A binder for this site has to answer two kinds of chemistry at once. The target, the major exported protein from a bacterium, presents strands studded with tyrosine, phenylalanine and tryptophan, which call for nonpolar, well-fitted partners. Around them lie basic loops and an acidic patch, where a bare greasy surface would leave charges unanswered. Every structure and every outcome described here was computed by a model; none was measured in an experiment.

Target sequence: MAAYIKFDGVNGESRDKDHKDWSDLLTFSQTIHKPGGSATGATRRRGDTIMDDIQCTKELDKASPKTAEAVCNGKVFPKVEIDLTASYTDGGRVTYFRYELMNVSVTGYDVGGSGQAEDVPTETFSLNFEEIKVTYAEADTAGKVKGNVEYGWKVEEGETF

Starting binder sequence: DVTYRLIPENRALAQAIAILDDPDDPDKLVFLVVLLSGEPVDAVLEVREGDRVIEHPVRLEPPPDAPPIPQLYQLEVDAPDPDKVKLTFSPPRR

Modelled complex:
């Protein structure tokens, strides 16, 4: 599996045919909170689900100064995309899963590495977003996409106008 | 707060990509799971409540004739209590 991330207006170093100028993404993770507590099972409360920021890890590349600058100046990207790709049995490569994050702030920025190390340093950051859309591509063994399954939701809840 | 995290033991074979809430049942939630091949993958559902961390092993087992390409499944979690969790792995409902 190979993963790619693209910040709107920011070029990385990927040369993948379908992800030229994206950045290679090493990891990402997502956590859901449900409000609750150590109350007994009989008193468990229903609460709003809270979707935490997405945590990402990638190697430093030419996109990194722009993402680091965005933390410092509070820039909001209109869109950030994450694509998950796989090679299918008959040789096709397919983006089988896509995250589209809307109105994204970069938070929780950290860079780790050694000036003595041979490897490219890695950076870890969090993406705070207002809306998310995920798309799964249904494909055959040749990598021909036959349909999509989409999910989307807004992170903020509870306010009525 | 109670947090839920699905951790495949081999991330090269499985990805837990999105987490869905069941709006009709506060004790239930759904993980979207992609198995990258037709092989079963062992995972752990981590449930955290404050300092209490409970791990529930689960085997993400596709149907016997699943193709060896990425396939979407769901893991339903019925968790009235962090240590009383019922897990159901299945193809997604339409």
């Amino acid at each position: 599996m190979a993963a790619y991330i693209k910040f709107d207006g920011v070029n990385g170093e990927s040369r993948d045919k379908d992800h030229k100028d994206w950045s290679d993404l090493l990891t990402f993770s997502q956590t859901i909170h449900k409000p609750g507590g150590s109350a007994t099972g009989a008193t468990r409360r229903r609460g709003d689900t809270i979707m935490d920021d997405i945590q990402c890890t990638k190697e430093l590349d030419k996109a990194s100064p722009k993402t680091a600058e965005a933390v410092c100046n509070g820039k909001v990207f209109p869109k950030v995309e994450i694509d998950l790709t796989a090679s299918y049995t008959d040789g096709g490569r397919v983006t089988y899963f896509r995250y589209e994050l809307m109105n994204v702030s970069v938070t929780g920025y950290d860079v780790g590495g050694s000036g003595q190390a041979e490897d490219v340093p890695t950076e870890t950051f969090s993406l705070n977003f207002e809306e998310i859309k995920v798309t799964y591509a249904e494909a055959d063994t040749a990598g021909k996409v036959k349909g999509n399954v989409e999910y989307g939701w807004k992170v903020e809840e509870g306010e009525t106008f | 707060d109670v947090t839920y995290r699905l951790i495949p033991e081999n991330r090269a074979l499985a990805q837990a990509i999105a987490i869905l809430d069941d709006p009709d049942d506060p004790d239930k939630l759904v993980f979207l799971v992609v198995l990258l091949s037709g092989e079963p993958v062992d995972a752990v559902l981590e449930v955290r409540e404050g300092d209490r961390v409970i791990e529930h092993p689960v085997r993400l087992e596709p149907p016997p004739d699943a193709p060896p390409i990425p396939q979407l499944y769901q893991l339903e979690v019925d968790a009235p209590d962090p240590d009383k969790v019922k897990l159901t792995f299945s193809p997604p409902r339409r």

In the starting model, the binder's first strand paired, backbone to backbone, with target residues Ile32 and Lys34. Binder residues Ile17, Val34, Leu36, Ile69 and Pro70 covered the target's aromatic strands, Ile19 and Leu20 lay near Ile32 and Tyr151, and binder Arg94 formed a salt bridge with target Glu138. Each design below carried its edits on the current lead, the best design up to that point.

The first design combined Leu36→Met and Pro70→Trp. Leu36 had rested against target Tyr96; Pro70, in a loop, had touched Tyr88 and Tyr96 while its backbone hydrogen-bonded to Tyr136. Per the model, binding after these edits moved sharply downward relative to the starting design, which remained the current lead. No reliable placement was predicted, so the new contacts are unknown. Tryptophan is far bulkier than proline and may not have fitted between the tyrosines, though the two edits were not separated.

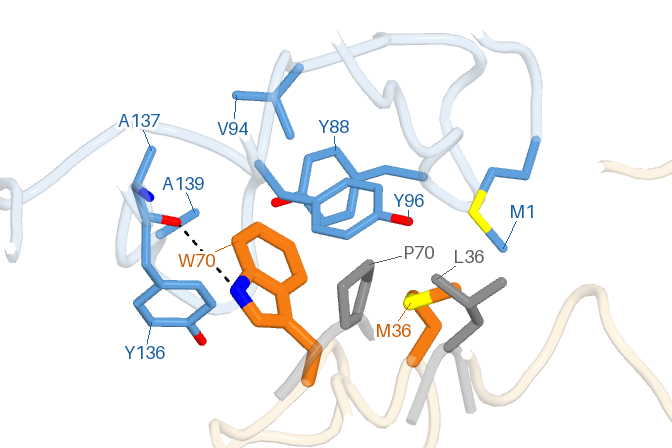
Binder edits Pro70→Trp and Leu36→Met near target residues Tyr88, Tyr96 and Tyr136, with the old side chains in gray, the new in orange and the target's in blue. Each close-up shows one of several predicted models, with close polar atoms joined by dashes; the description keeps to bonds found in a majority of the models.

The second design carried Ile19→Glu, Leu20→Ile, Glu49→Asp and Ile69→Leu. Ile19 had covered target Thr31 and Ile32, and Leu20 had met Tyr151. Glu49 had reached Gly37 and hydrogen-bonded to the backbone of Ser38, while Ile69 had lain against Tyr88, Asp140 and Thr141. The modeled complex suggested that the set greatly loosened binding compared with the lead, which was kept. Again no trustworthy pose emerged. Glu19 would have put a negative charge where a nonpolar side chain had met Ile32, a plausible cost, but four simultaneous edits leave the blame open.

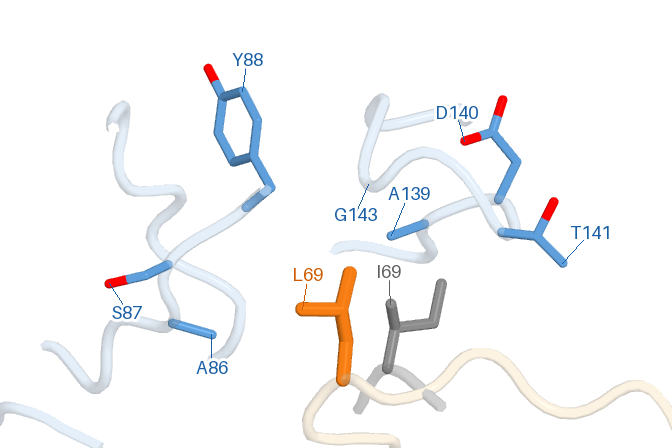
Binder edit Ile69→Leu near target residues Tyr88, Asp140 and Thr141.

The third design returned to the same strand end with Ile19→Trp and Leu20→Pro. The residues replaced were those just described, touching Thr31 and Ile32 in one case and Tyr151 in the other. With both edits the binder was predicted to end up binding better, and the pair became part of the current lead. Trp19 now spread over target Met51, Ile132, Val134, Tyr151, Gly152 and Trp153, and Pro20 met Ile32, Thr49 and Trp153. Binder Asp21 lost its salt bridge with Lys34 and its contacts with Thr49. The large aromatic surface of tryptophan probably outweighed that loss, although the share due to Pro20 is unknown.

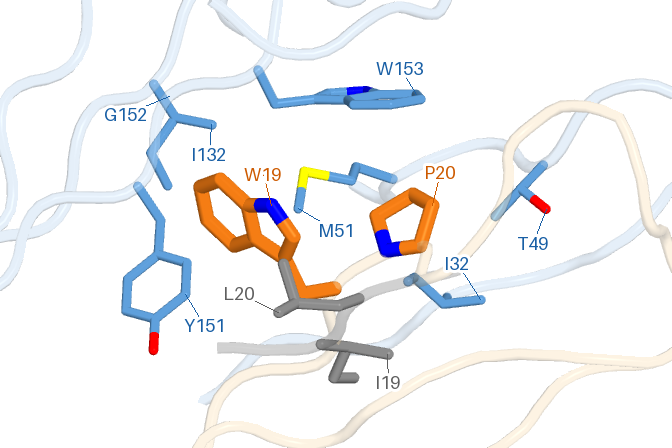
Binder edits Ile19→Trp and Leu20→Pro near target residues Ile32, Met51, Tyr151 and Trp153.

Next came Pro26→Ser, Pro63→Asp, Gln71→Arg and Pro92→Val. Pro26 had hydrogen-bonded through its backbone to target Lys34 and touched Arg46. Pro63 had no lasting contact with the target, while Gln71 and Pro92 had only grazed Tyr136 and Tyr151 respectively. Applied to the current lead, the four edits were predicted to favor binding, and all were carried forward. Ser26 kept the contacts of Pro26, and Asp63 still met nothing. Val92 lightly touched Val149 and Tyr151. The clearest gain was at Arg71, whose side chain hydrogen-bonded to the backbone of target Ala139; that may have helped, but the edits were not tested singly.

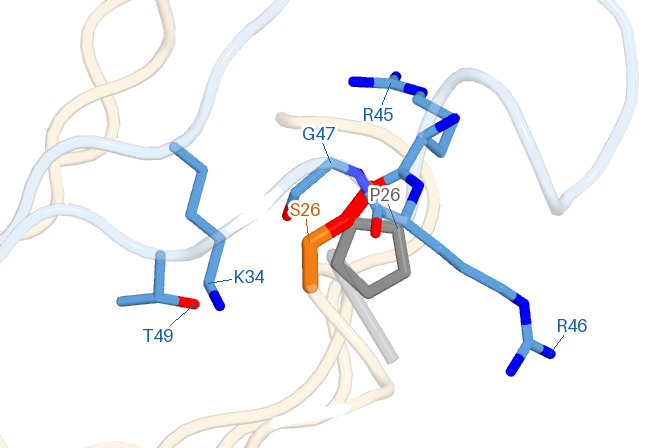
Binder edit Pro26→Ser near target residues Lys34 and Arg46.

The following design paired Asp1→Val with Leu72→Ile. Asp1 had sat against target His33 and Pro35, and Leu72 against Tyr136 and Val149. Binding after these edits was predicted to be much weaker, and the lead stood. Val1 kept only His33, and Ile72 only Tyr136. Binder Ala18 also lost a backbone hydrogen bond to Gln30, and Pro23 its contact with Trp153. Valine cannot offer the negative charge that aspartate brings to this partly basic corner, one possible reason for the drop.

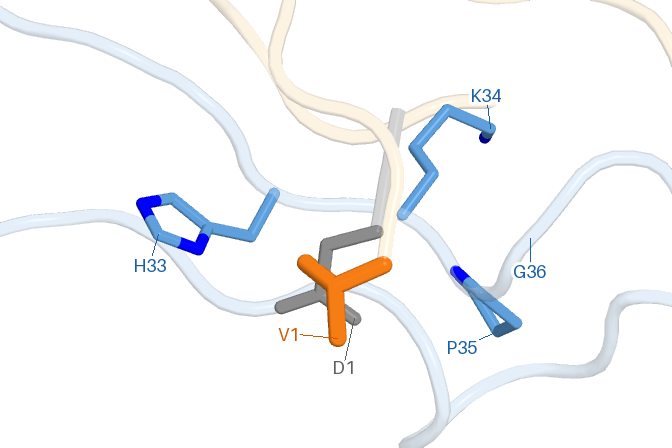
Binder edit Asp1→Val near target residues His33, Lys34 and Pro35.

Asp1→Leu, Gln15→Trp, Ile17→Arg and Ala18→Phe were then tried together. Asp1 had the contacts given above. Gln15 had touched target Leu84 and hydrogen-bonded to Tyr99; Ile17 had met Gln30, Phe97 and Tyr99; Ala18 had lain on Ile32, with its backbone hydrogen-bonded to Gln30. Per the model, binding moved far downward relative to the lead, which was retained. The prediction gave no dependable pose. Arg17 would have brought a positive charge to a nonpolar, aromatic surface, and Trp15 and Phe18 added considerable bulk; any of these could have contributed.

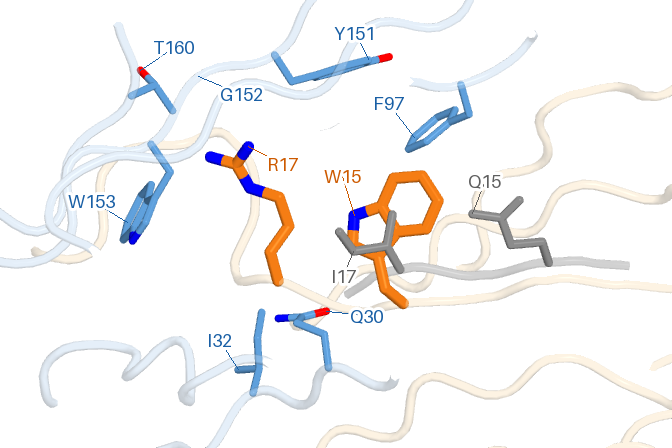
Binder edits Gln15→Trp and Ile17→Arg, laid onto the earlier design's pose, near target residues Gln30, Phe97 and Trp153.

The next design joined Gln15→Met to Ser26→Pro. Gln15 had combined its contact with Leu84 and its hydrogen bond to Tyr99; Ser26 had held Lys34 through its backbone and touched Arg46. The modeled complex suggested that the two edits loosened binding by a wide margin, so neither was kept. Met15 reached target Phe28, Leu84, Phe97 and Tyr99, yet the binder shifted, and Val2 lost its backbone pairing with Lys34. Pro26 lost its hydrogen bond to Lys34. As proline had made that same bond in the starting design, its chemistry alone does not explain the result.

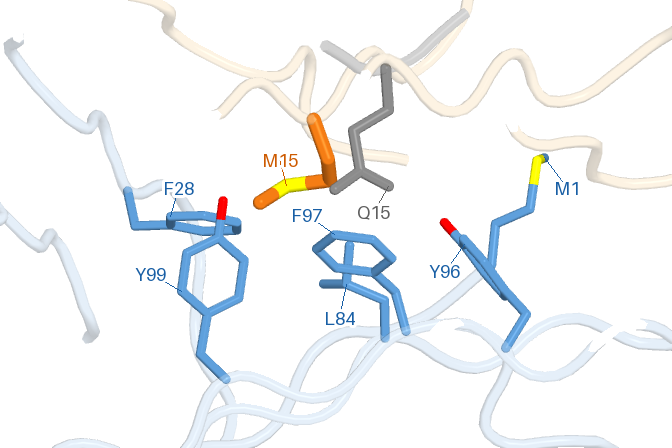
Binder edit Gln15→Met near target residues Phe28, Leu84, Phe97 and Tyr99.

Val2→Pro and Arg71→Ser followed. Val2 had paired its backbone with that of target Lys34, and the side chain of Arg71 had hydrogen-bonded to the backbone of Ala139. With these edits the binder was predicted to end up binding far worse, and the lead was unchanged. No pose could be relied on. Proline generally suits a paired strand poorly, which may account for some of the loss, but the change at position 71 came with it.

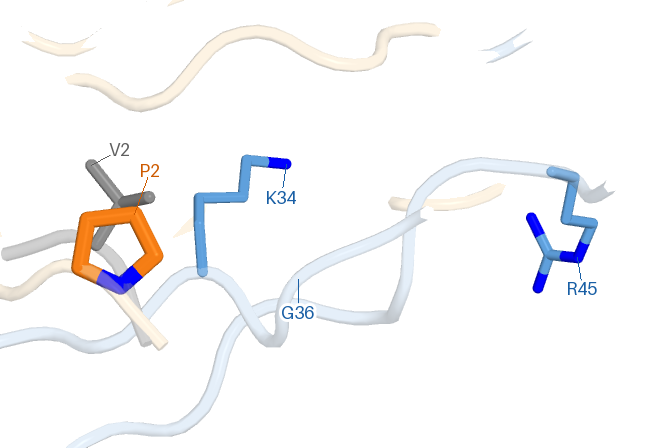
Binder edit Val2→Pro near target residues Lys34 and Gly36.

The design after that carried Asp1→Pro and Leu72→Gln. Asp1 had rested on target His33 and Pro35, and Leu72 on Tyr136 and Val149. Applied to the current lead, the pair was predicted to disfavor binding strongly, and it was dropped. The new contacts could not be resolved. Glutamine is polar where leucine had met a nonpolar valine, and proline lacks aspartate's charge; both are possible causes.

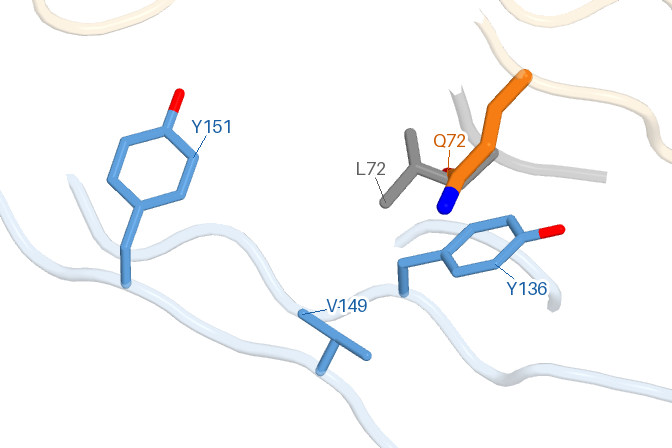
Binder edit Leu72→Gln near target residues Tyr136 and Val149.

Ser26→Asp was next combined with Arg71→Met. Ser26 had its backbone bond to target Lys34 and its contact with Arg46, and Arg71 its bond to the backbone of Ala139. Binding after the two edits was predicted to be much weaker, and the lead was kept. Asp26 retained the earlier contacts and added a side-chain hydrogen bond to the backbone of Arg46. Met71, however, only brushed Tyr136, and binder Ile69 lost Tyr88, Asp140 and Thr141. Methionine cannot replace arginine's polar contact, which fits the loss better than anything seen at position 26.

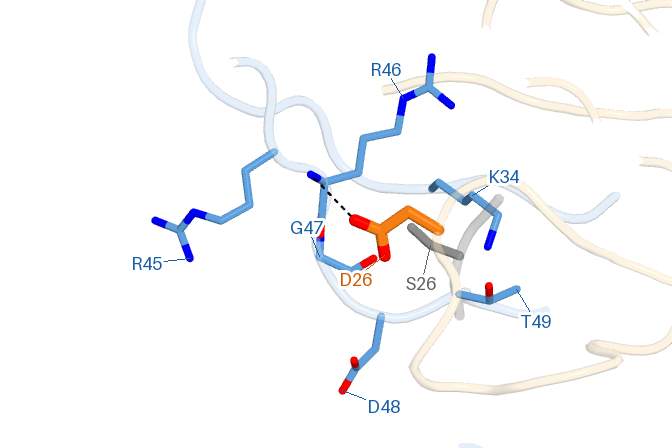
Binder edit Ser26→Asp near target residues Lys34 and Arg46.

Another design held Pro23→Glu and Glu49→Ala. Pro23 had touched target Trp153, and Glu49 had made slight contact with Gly37. Per the model, binding moved steeply downward relative to the lead, which remained in place. Glu23 met nothing lasting, while Ala49 touched Ala39. Neighboring binder residue Asp22 gained Trp153 and a hydrogen bond to Thr160, but Ile69 again lost its three partners. Exchanging a nonpolar ring for a charged side chain beside tryptophan may have hurt; the contacts do not show why distant Ile69 let go.

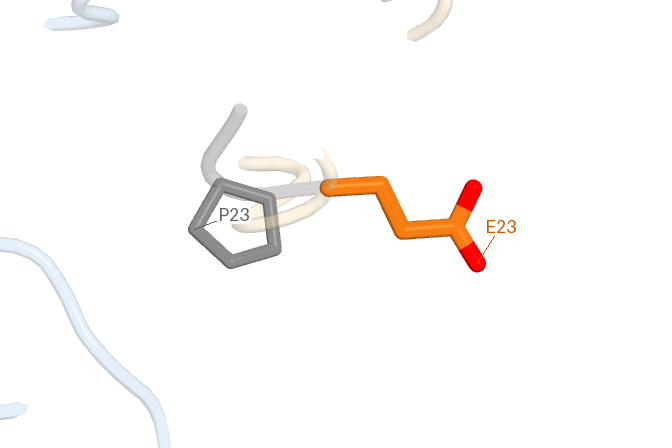
Binder edit Pro23→Glu with the old binder laid onto the new pose, where no target residue lies close enough to be drawn.

Lys28→Arg and Arg71→Ser were then tested together. Lys28 had lightly touched target Lys34, and Arg71 had held the backbone of Ala139. The modeled complex suggested that this pair greatly loosened binding, and the lead did not change. No pose was predicted with confidence. Lysine and arginine share a positive charge, so the shorter, uncharged Ser71 is the likelier source of trouble, though this was not isolated.

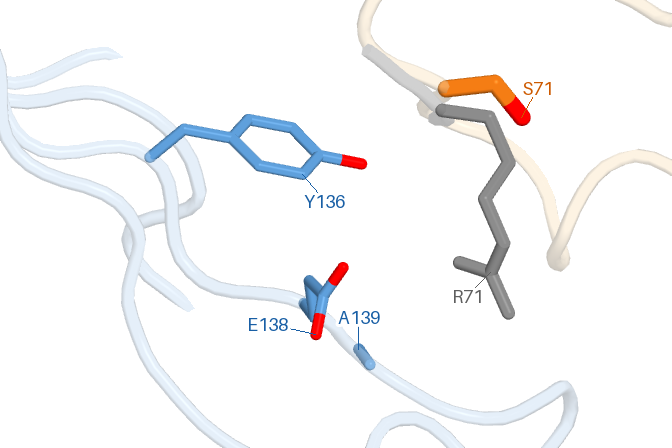
Binder edit Arg71→Ser near target residues Tyr136, Glu138 and Ala139.

A four-edit design came next: Asp1→Ala, Tyr4→Phe, Leu36→Ile and Arg71→Lys. The old residues had met, in turn, target His33 and Pro35, Lys34, Tyr96, and the backbone of Ala139. With them replaced, the binder was predicted to end up binding worse, a plain rather than a large drop, and the lead was retained. Phe4 still covered Lys34 and paired its backbone with Ile32. Ala1 and Lys71 made only slight contacts, and Ile36 moved from Tyr96 to Met1. The weakened polar contacts at positions 1 and 71 offer one reasonable explanation.

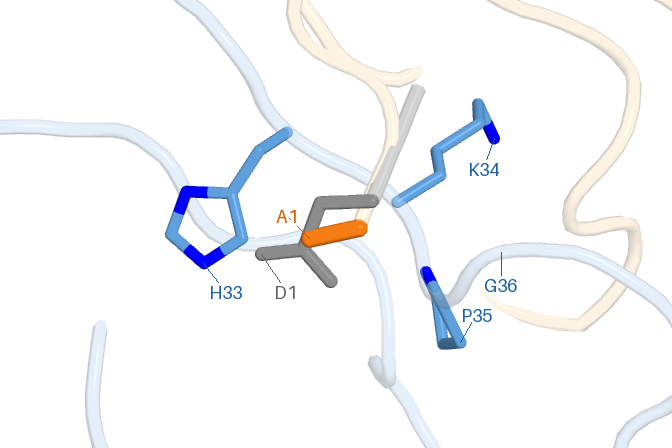
Binder edit Asp1→Ala near target residues His33, Lys34, Pro35 and Gly36.

Leu32→Lys and Pro70→Ala formed the following design. Leu32 had lain against target Tyr151; Pro70 had touched Tyr88 and Tyr96, with a backbone hydrogen bond to Tyr136. Applied to the lead, the edits were predicted to disfavor binding strongly, and they were set aside. No reliable pose resulted. Alanine offers less nonpolar surface than proline, and Lys32 would have put a charge in a nonpolar contact; either could have mattered.

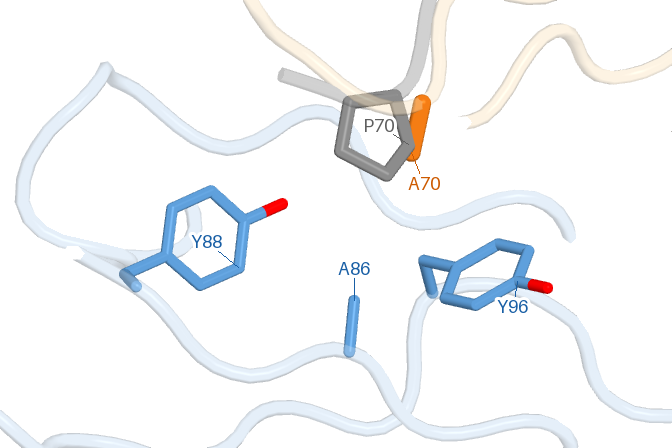
Binder edit Pro70→Ala near target residues Ala86, Tyr88 and Tyr96.

Asp24→Asn and Arg94→His were then introduced. Asp24 had slightly touched target Arg46, while Arg94 had formed a salt bridge with Glu138 and rested on Gly147. Binding after the two edits was predicted to be stronger, and both joined the current lead. Asn24 made no lasting contact. His94 hydrogen-bonded to Glu138 through both backbone and side chain and also met Lys146 and Gly147, while binder Val92 settled on Val149. The added polar contacts with Glu138 probably helped.

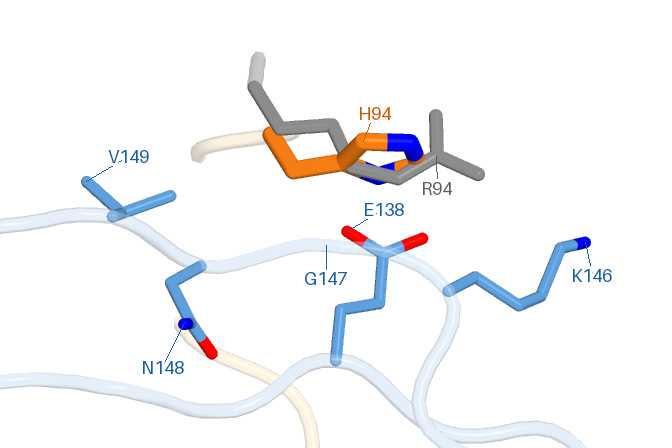
Binder edit Arg94→His near target residues Glu138, Lys146 and Gly147.

The next design tested Trp19→Val with Asp81→Gln. Trp19 had covered target Met51, Ile132, Val134, Tyr151, Gly152 and Trp153, and Asp81 had formed a salt bridge with Arg44. Per the model, binding moved far downward relative to the lead, which was kept. Val19 only skimmed Ile32 and Met51, and Gln81 met nothing lasting. Valine's small side chain could not cover the same surface, and glutamine has no charge to offer arginine; both losses probably counted.

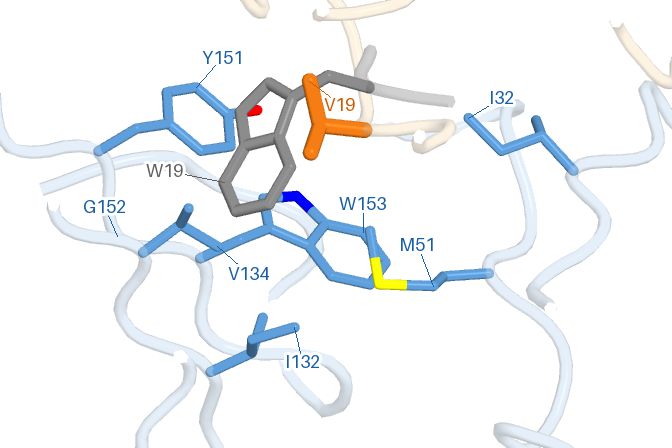
Binder edit Trp19→Val near target residues Met51, Ile132, Val134, Tyr151 and Trp153.

Arg5→His, Ala18→Val, Asp81→Leu and Val92→Thr were also combined. Arg5 had touched target Thr31, Ala18 Ile32, and Val92 Val149, while Asp81 had its salt bridge with Arg44. The modeled complex suggested that the set loosened binding greatly, and none of it was adopted. The binder shifted: Val18 turned to Trp153, Leu81 only grazed Lys34, Thr92 lost the target, and Val2 gave up its pairing with Lys34. Loss of the charge at position 81 is a likely contributor, but not an isolated one.

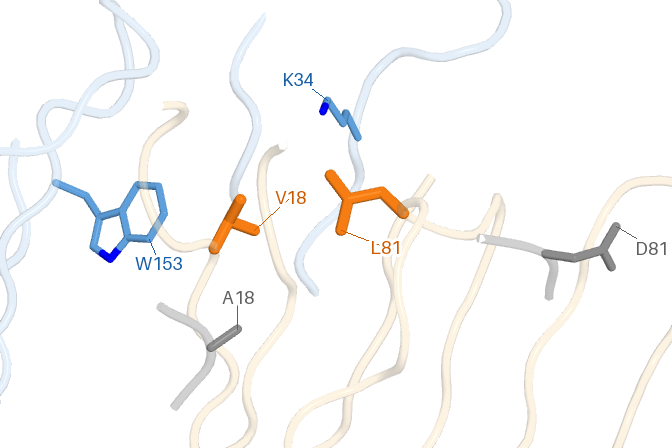
Binder edits Ala18→Val and Asp81→Leu, with the old binder laid onto the new pose, near target residues Lys34 and Trp153.

The best design overall was therefore the lead that had gained Asp24→Asn and Arg94→His, on top of Ile19→Trp, Leu20→Pro, Pro26→Ser, Pro63→Asp, Gln71→Arg and Pro92→Val. Its binding was predicted to be far stronger than that of the starting design.

Final binder sequence: DVTYRLIPENRALAQAIAWPDDPNDSDKLVFLVVLLSGEPVDAVLEVREGDRVIEHPVRLEPDPDAPPIPRLYQLEVDAPDPDKVKLTFSPVRH

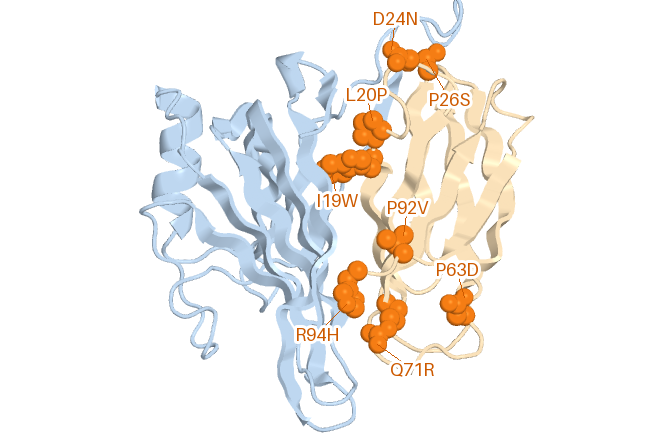
The whole final complex, with the target in pale blue, the binder in pale orange and the side chains that differ from the start as orange spheres.

Taken together, the predictions favor a binder that matches each part of this target with its own chemistry. Position 19 carried the broadest contact and favored a large aromatic side chain: tryptophan covered the surface around target Tyr151 and Trp153, whereas designs with glutamate or valine there fared much worse. Nonpolar residues also suited positions 17, 32, 70 and 72, facing the target's tyrosines and their neighbors. At position 70 both a bulkier and a smaller replacement accompanied large losses, so proline seems best left alone.

The rim favored polar and charged side chains. Asp1 sat beside His33 and Pro35, and four different uncharged replacements all came with weaker predicted binding. Asp81 answered Arg44, Arg71 held the backbone of Ala139, and His94 engaged Glu138. Every replacement of Arg71, even by lysine, appeared in a worse design. The first strand's backbone pairing with Lys34 also deserves protection, since it was lost in both designs whose pose was seen to shift.

What the predictions advise against is charge placed against the aromatic strands, proline within the pairing strand, and the removal of charged partners at the rim. These lessons keep some doubt, because every design changed at least two residues and no single edit was ever tested alone.